# Nanobody substitutions against a Desulfovibrio cation transporter

The nanobody covers a patch of this Desulfovibrio cation transporter made up of a helix, the loop that follows it, and a second helix bearing tryptophans. All structures and binding outcomes here come from computation, and none has been measured.

Target sequence: MEMLSFARYVRSFIPGRVRVRHPALRKPAVASEARMRLEGMRGIQSVEVNTETGSALILYNAKELTQDELIAEGVVWARWLNTKG

Starting nanobody: EVQLVESGGGLVQAGGSLRLSCAASGRTFSIDIMGWFRQAPGKERTFVARISVGGGNTYYADSVKGRFTISRDNAKNTVYLQMNSLKPEDTAIYYCAAHDRSSSDPGFSYWGQGTQVTVSS

Computed backbone of the complex, before any changes:
């Protein structure tokens, strides 16, 4: 259930690189806040948000973050973004 | 509730050094990461450095590696940013930030009010 609530927003997912799309990320204030909150968290290497499409490209260190850890964080992030719509 | 208060900002010549402090107070038990961000005039706030509270693991933005050092005083709930070899492009408001592992708010959700650092040439 948790994986499905995050998975609906994933556009591509390979070790070290995930792209997500969420309508809330089309709002510049939300995109900026999401980037600021995520930058510097363990394993995160870069966060790029395209507000025209509402997509975020996240590069991360797959040796510091496992897929299970990333999915668990993704569920929390998806819920947070849903409150921003 | 957690409160973060930065101090130590000021005016310094290029090549100089400055040490910032961030004191955390309130319900700090579940704070597991603290970090520094900065906002230059007309720019978005960007990541500078972070330190894990439990293990002391550090991570730095490429633009400050080798010049800035983040550290923590275990006894005082205080995080420091030692800034050496300062450049005019380091001019910004510096913000302390924290992650609470027990919060339903993701990522860095606690922020200080900021301290101004101005580097003149």
């Amino acid at each position: 259930m948790e994986m499905l609530s995050f998975a609906r927003y994933v556009r591509s997912f390979i070790p070290g690189r995930v792209r997500v799309r969420h309508p809330a990320l089309r709002k510049p204030a939300v995109a900026s806040e999401a980037r600021m909150r995520l930058e510097g968290m363990r394993g995160i290497q870069s966060v790029e948000v395209n507000t025209e499409t509402g997509s975020a490209l996240i590069l991360y260190n797959a040796k510091e973050l496992t897929q299970d850890e990333l999915i668990a964080e993704g569920v929390v992030w998806a819920r947070w973004l849903n409150t921003k719509g | 509730e957690v409160q973060l208060v930065e101090s130590g900002g000021g005016l310094v010549q290029a090549g100089g050094s400055l040490r910032l402090s961030c004191a955390a107070s309130g319900r700090t038990f579940s704070i597991d990461i603290m970090g520094w961000f900065r906002q230059a005039p007309g720019k978005e706030r960007t990541f500078v450095a972070r330190i894990s509270v439990g293990g002391g693991n550090t991570y730095y933005a490429d633009s400050v590696k080798g010049r800035f050092t983040i550290s923590r005083d275990n006894a005082k709930n205080t995080v420091y940013l030692q800034m050496n070899s300062l450049k005019p492009e380091d001019t910004a408001i510096y913000y302390c930030a924290a992650h609470d592992r027990s919060s339903s708010d993701p990522g860095f959700s606690y922020w200080g009010q900021g301290t101004q650092v101005t580097v003149s040439s």

Numbering runs sequentially along each chain, not by an antibody scheme. At the start, the binder's framework meets the first helix: Phe37, Arg45 and Trp111 lie against target Met36, while binder Glu44 hydrogen-bonds to target Ser32 and forms a salt bridge with target Arg35. Binder Ile33, Phe47 and Arg50 cover the target loop, and CDR3 reaches across to the second helix.

Each variant is compared with the parent sequence, meaning the best design up to that point.

## CDR3 and Arg50 of CDR2

D105S is predicted to be tolerated, with no clear change in binding. Binder Asp105 only grazes target Arg37 and Trp80, whereas serine hydrogen-bonds to that arginine. The new bond may simply offset the loss of a negative charge near a positive one. The parent keeps aspartate.

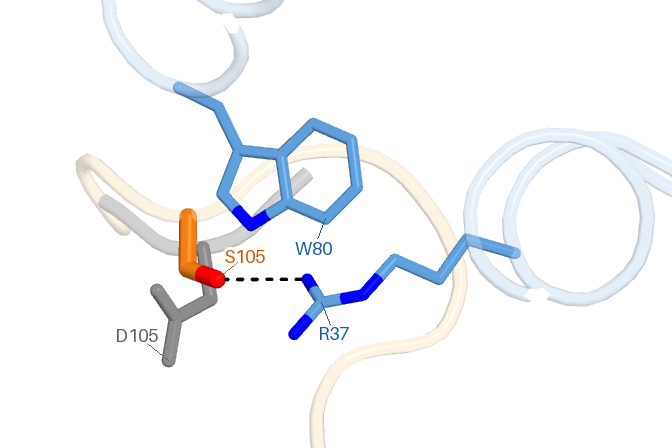
D105S near target Arg37 and Trp80, with the old side chain in gray, the new one in orange and target residues in blue. In every panel, a dashed line is a polar contact in that particular model; some don't hold up in repeat predictions, and the text doesn't count them.

R50Y is predicted to weaken binding severely. Binder Arg50 rests against target Gly40 and hydrogen-bonds to its backbone, but with tyrosine the complex cannot be modelled reliably. A rigid ring probably cannot reach the backbone carbonyl as the long, flexible arginine does.

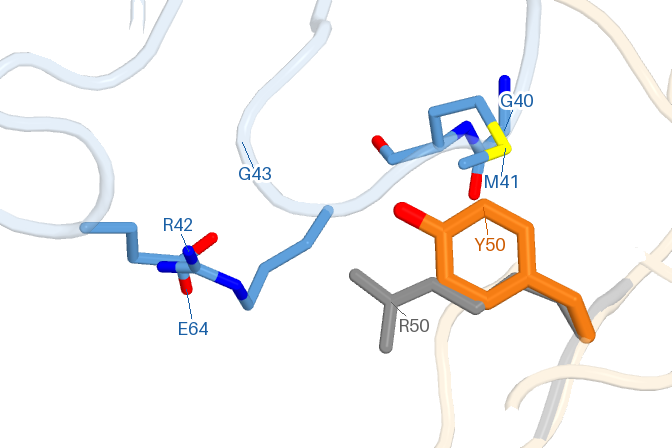
R50Y overlaid on the parent's pose, beside target Gly40, Met41 and Arg42.

P106L is expected to hurt badly. Binder Pro106 nestles against target Val76, Trp77 and Trp80, and its backbone hydrogen-bonds to target Arg37. Leucine is also hydrophobic, yet it leaves the nanobody without a convincing placement, which suggests that proline's compact shape or backbone constraint matters.

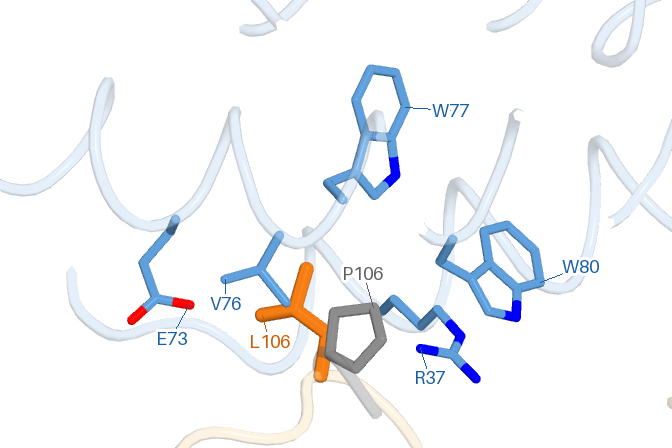
P106L among target Arg37, Val76, Trp77 and Trp80.

With H99W, predicted affinity falls sharply. His99 in the binder's CDR3 leans on target Met41, and no dependable binding mode emerges once it is replaced. Aromatic rings often pair well with methionine, but the larger indole may not fit here.

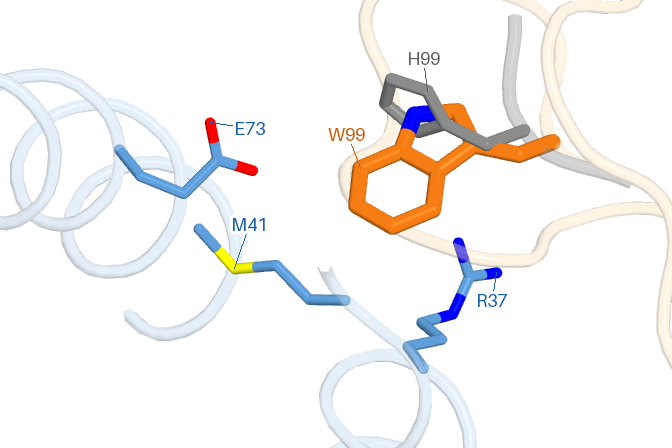
H99W with target Arg37, Met41 and Glu73.

G107S is predicted to be highly damaging. Binder Gly107 only brushes target Arg37, Met41 and Trp77, yet serine makes the whole docking uncertain. Glycine may be needed because space is tight, or because the loop uses backbone angles that other residues disfavor.

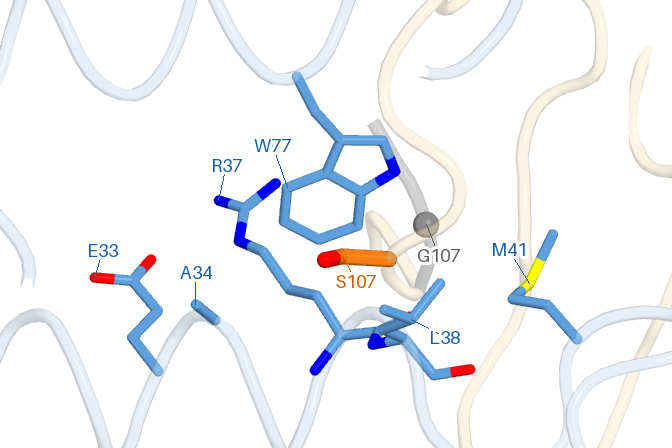
G107S placed on the parent's pose, near target Arg37, Met41 and Trp77.

G107M is predicted to weaken binding greatly. Methionine could in principle turn glycine's light contacts with target Met41 and Trp77 into hydrophobic packing, but no trustworthy complex results. Since a small polar side chain and a long nonpolar one fare alike, having a side chain at all seems to be the problem.

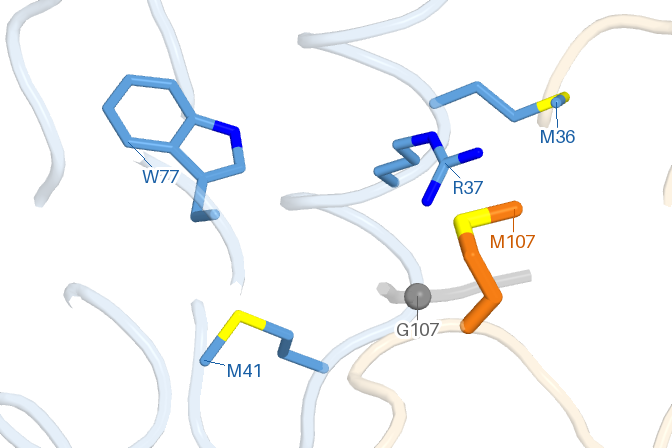
G107M with target Met36, Arg37, Met41 and Trp77.

Predicted affinity drops steeply with P106G. The binder loses the ring that sits against target Val76, Trp77 and Trp80, and its position on the target becomes unclear. The likely costs are lost packing and a floppier CDR3.

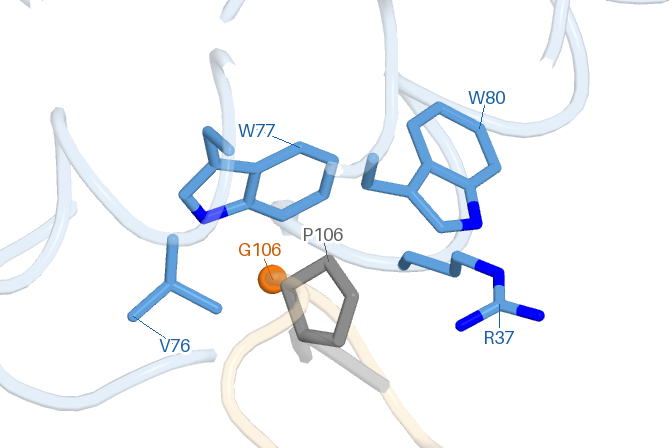
P106G superimposed on the parent's pose, facing target Arg37, Val76, Trp77 and Trp80.

S109R is expected to make little difference. Both serine and arginine at this CDR3 position make only glancing contact with target Arg37. The added bulk and positive charge can presumably stay in solvent, and the substitution is not kept.

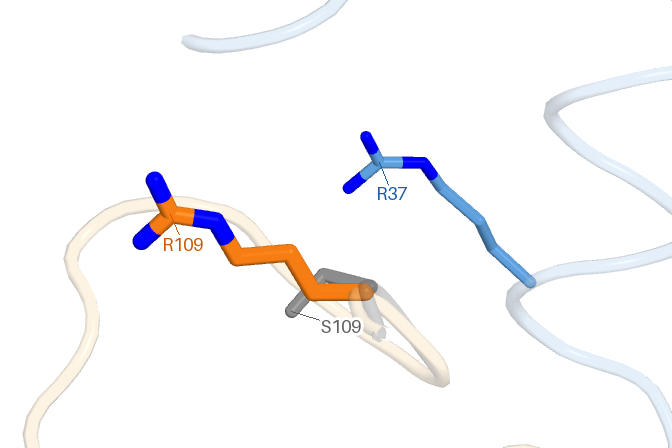
S109R beside target Arg37.

P106W is predicted to be very damaging. Proline's fit against target Val76, Trp77 and Trp80 gives way to no credible arrangement, despite the possibility of aromatic stacking. With leucine, glycine and tryptophan all faring poorly, the proline ring itself appears to be what suits this site.

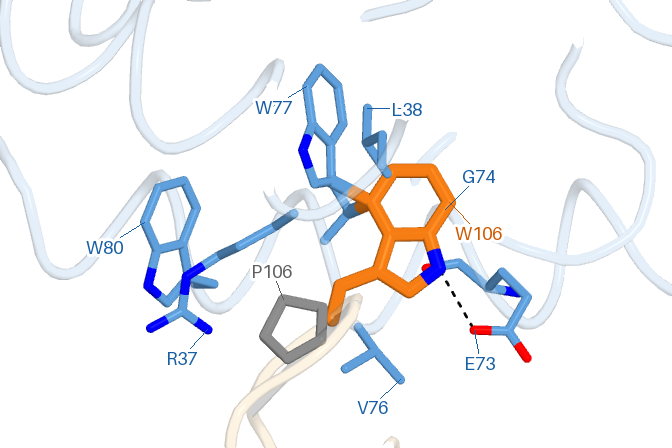
P106W among target Arg37, Val76, Trp77 and Trp80.

## CDR2 and the far end of the target loop

Y59V is expected to hurt. Binder Tyr59 lightly touches target Ile44 and Gln45, where the loop runs into a strand, while valine makes no lasting contact. It is probably too short to reach, and the parent is still the starting nanobody.

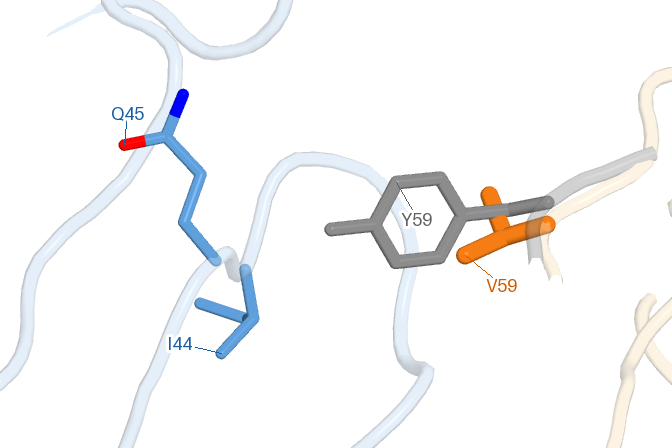
Y59V near target Ile44 and Gln45.

Y59F is predicted to strengthen binding. Where tyrosine skims target Ile44 and Gln45, phenylalanine skims only the isoleucine, so added contact does not explain the gain. One possibility is that it keeps the ring's reach while shedding a hydroxyl that is costly to take out of water. Y59F enters the parent sequence.

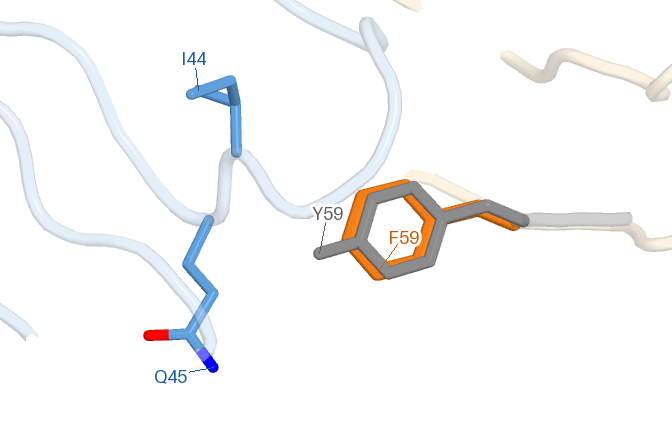
Y59F alongside target Ile44 and Gln45.

Predicted affinity rises with S52Q. Binder Ser52 has no consistent contact with the target, but glutamine settles against target Arg42. Its extra length seems to close a gap, and a neutral polar side chain is a reasonable neighbor for arginine. The parent now carries S52Q/Y59F.

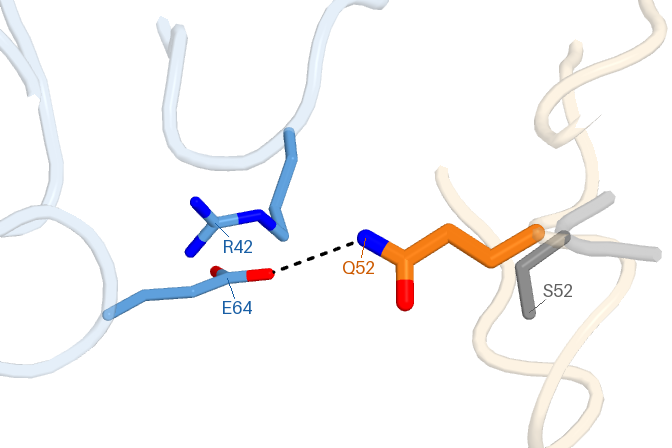
S52Q with target Arg42 and Glu64.

## CDR3 around target Arg37 and Met41

F108I is expected to hurt severely. Binder Phe108 lies across target Arg37, Gly40 and Met41 and shares a main-chain hydrogen bond with that arginine. The isoleucine variant has no well-defined bound position, perhaps because a branched aliphatic group cannot cover this surface as a flat ring does.

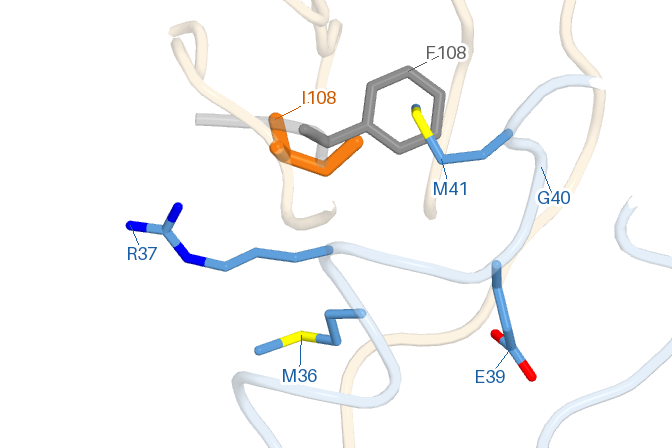
F108I overlaid on the parent's pose, against target Arg37, Gly40 and Met41.

S109V is predicted to be advantageous. Valine, like serine, hardly reaches target Arg37, but nearby binder Asp105 now rests against target Trp80. The benefit may be indirect, with the beta-branched valine shaping CDR3 in a way that serine and arginine do not. The parent sequence becomes S52Q/Y59F/S109V.

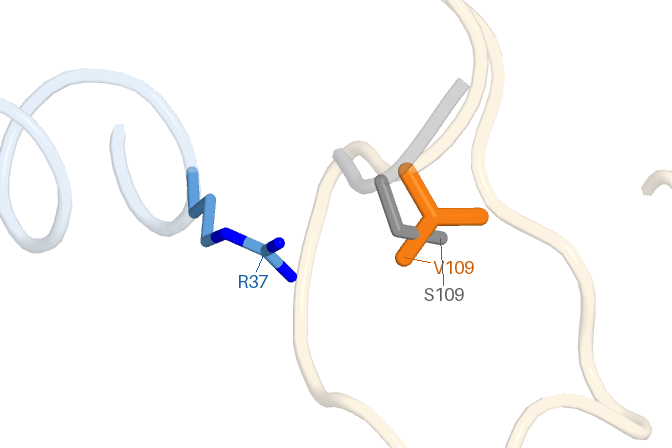
S109V next to target Arg37.

On this parent, F108I is again predicted to weaken binding drastically. The ring covering target Arg37, Gly40 and Met41 is removed, and the model finds no reliable replacement geometry. Binder Val109 does not appear to compensate for the loss of its aromatic neighbor.

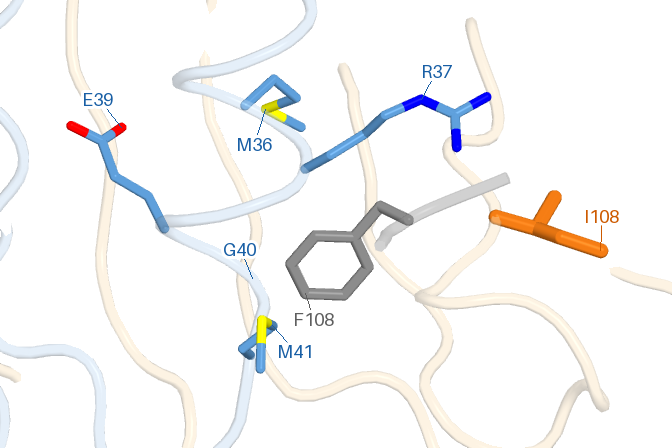
F108I with target Met36, Arg37, Gly40 and Met41.

H99W, repeated on the current parent, is predicted to be strongly damaging. Histidine contacts target Met41, whereas tryptophan leaves the docking unresolved. The same result in two backgrounds points to a local problem, plausibly size.

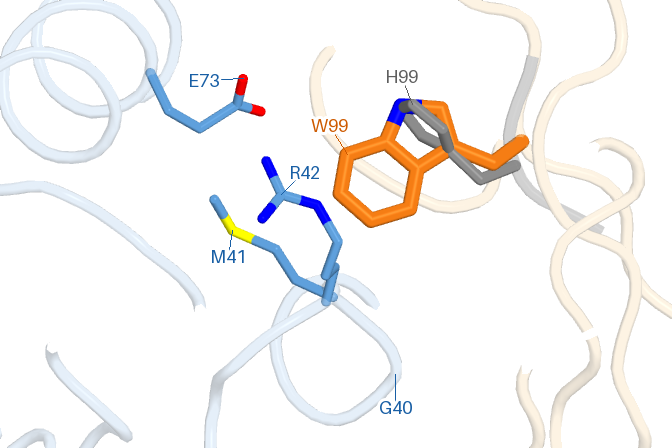
H99W near target Gly40, Met41, Arg42 and Glu73.

## From the target strand to the helices

F59H is predicted to weaken binding. In the current parent, binder Phe59 has come to lie against target Gln45, while histidine only grazes target Ile44. Together with the valine and tyrosine results, this suggests a preference for a large, nonpolar ring. Phenylalanine stays.

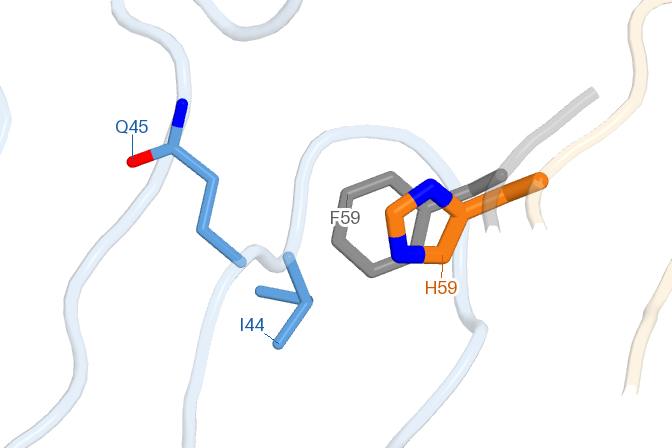
F59H beside target Ile44 and Gln45.

With F108E, predicted affinity falls a long way. Glutamate might seem a natural partner for target Arg37, but it removes the ring spanning that residue and target Gly40 and Met41, and no convincing complex forms in the model. As with isoleucine, the missing flat surface is the likely cause, and burying a charge could add to the cost.

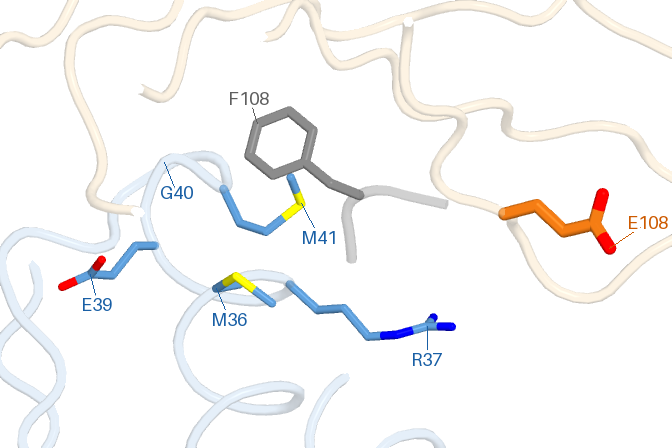
F108E placed on the parent's pose, by target Arg37, Glu39, Gly40 and Met41.

D105E is predicted to be tolerated, without a clear gain. Glutamate keeps aspartate's contact with target Trp80 and adds a salt bridge to target Arg37. Exposed polar pairs compete with water, which may explain why neither this bridge nor the earlier serine hydrogen bond pays off. The parent is unchanged.

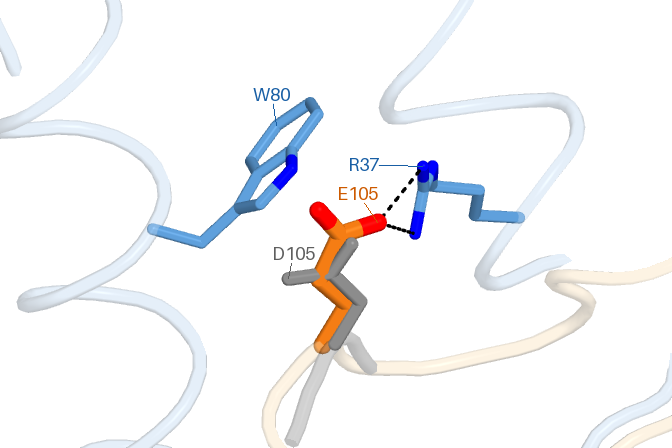
D105E with target Arg37 and Trp80.

## The whole interface

The best design is S52Q/Y59F/S109V. Its interface is modelled with confidence, and it is predicted to bind much more strongly than the starting nanobody.

Final sequence: EVQLVESGGGLVQAGGSLRLSCAASGRTFSIDIMGWFRQAPGKERTFVARIQVGGGNTFYADSVKGRFTISRDNAKNTVYLQMNSLKPEDTAIYYCAAHDRSSSDPGFVYWGQGTQVTVSS

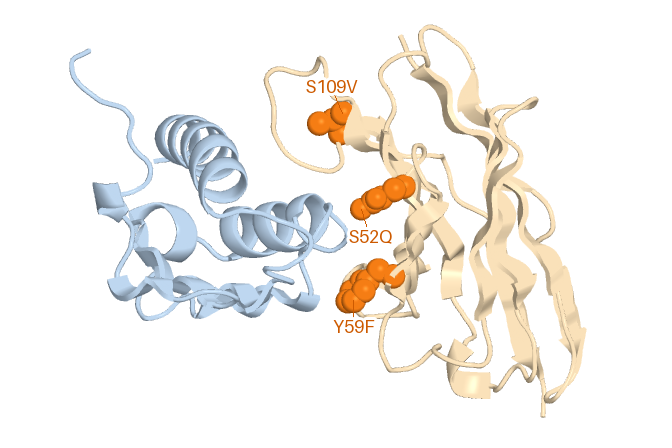
The final complex, with the target in pale blue, the binder in pale orange and the side chains of S52Q/Y59F/S109V as orange spheres.

The predictions favor a binder that keeps its CDR3 core: Pro106 against target Val76, Trp77 and Trp80, no side chain at 107, and the flat ring of Phe108 over target Arg37, Gly40 and Met41. They also favor binder His99 beside target Met41 and binder Arg50 bonded to the backbone of target Gly40. The framework contacts around target Arg35 and Met36 persist, though no variant tests them.

The predicted gains lie around that core: a nonpolar aromatic ring at binder position 59, a glutamine at 52 long enough to reach target Arg42, and a valine at 109 that may steady CDR3. Binder position 105 accepts aspartate, serine or glutamate, with no expected reward for extra polar bonds to target Arg37. The changes to avoid, by these predictions, are bulky aromatics at binder positions 50 and 99, smaller or more polar residues at 59, and replacements within Pro106, Gly107 and Phe108.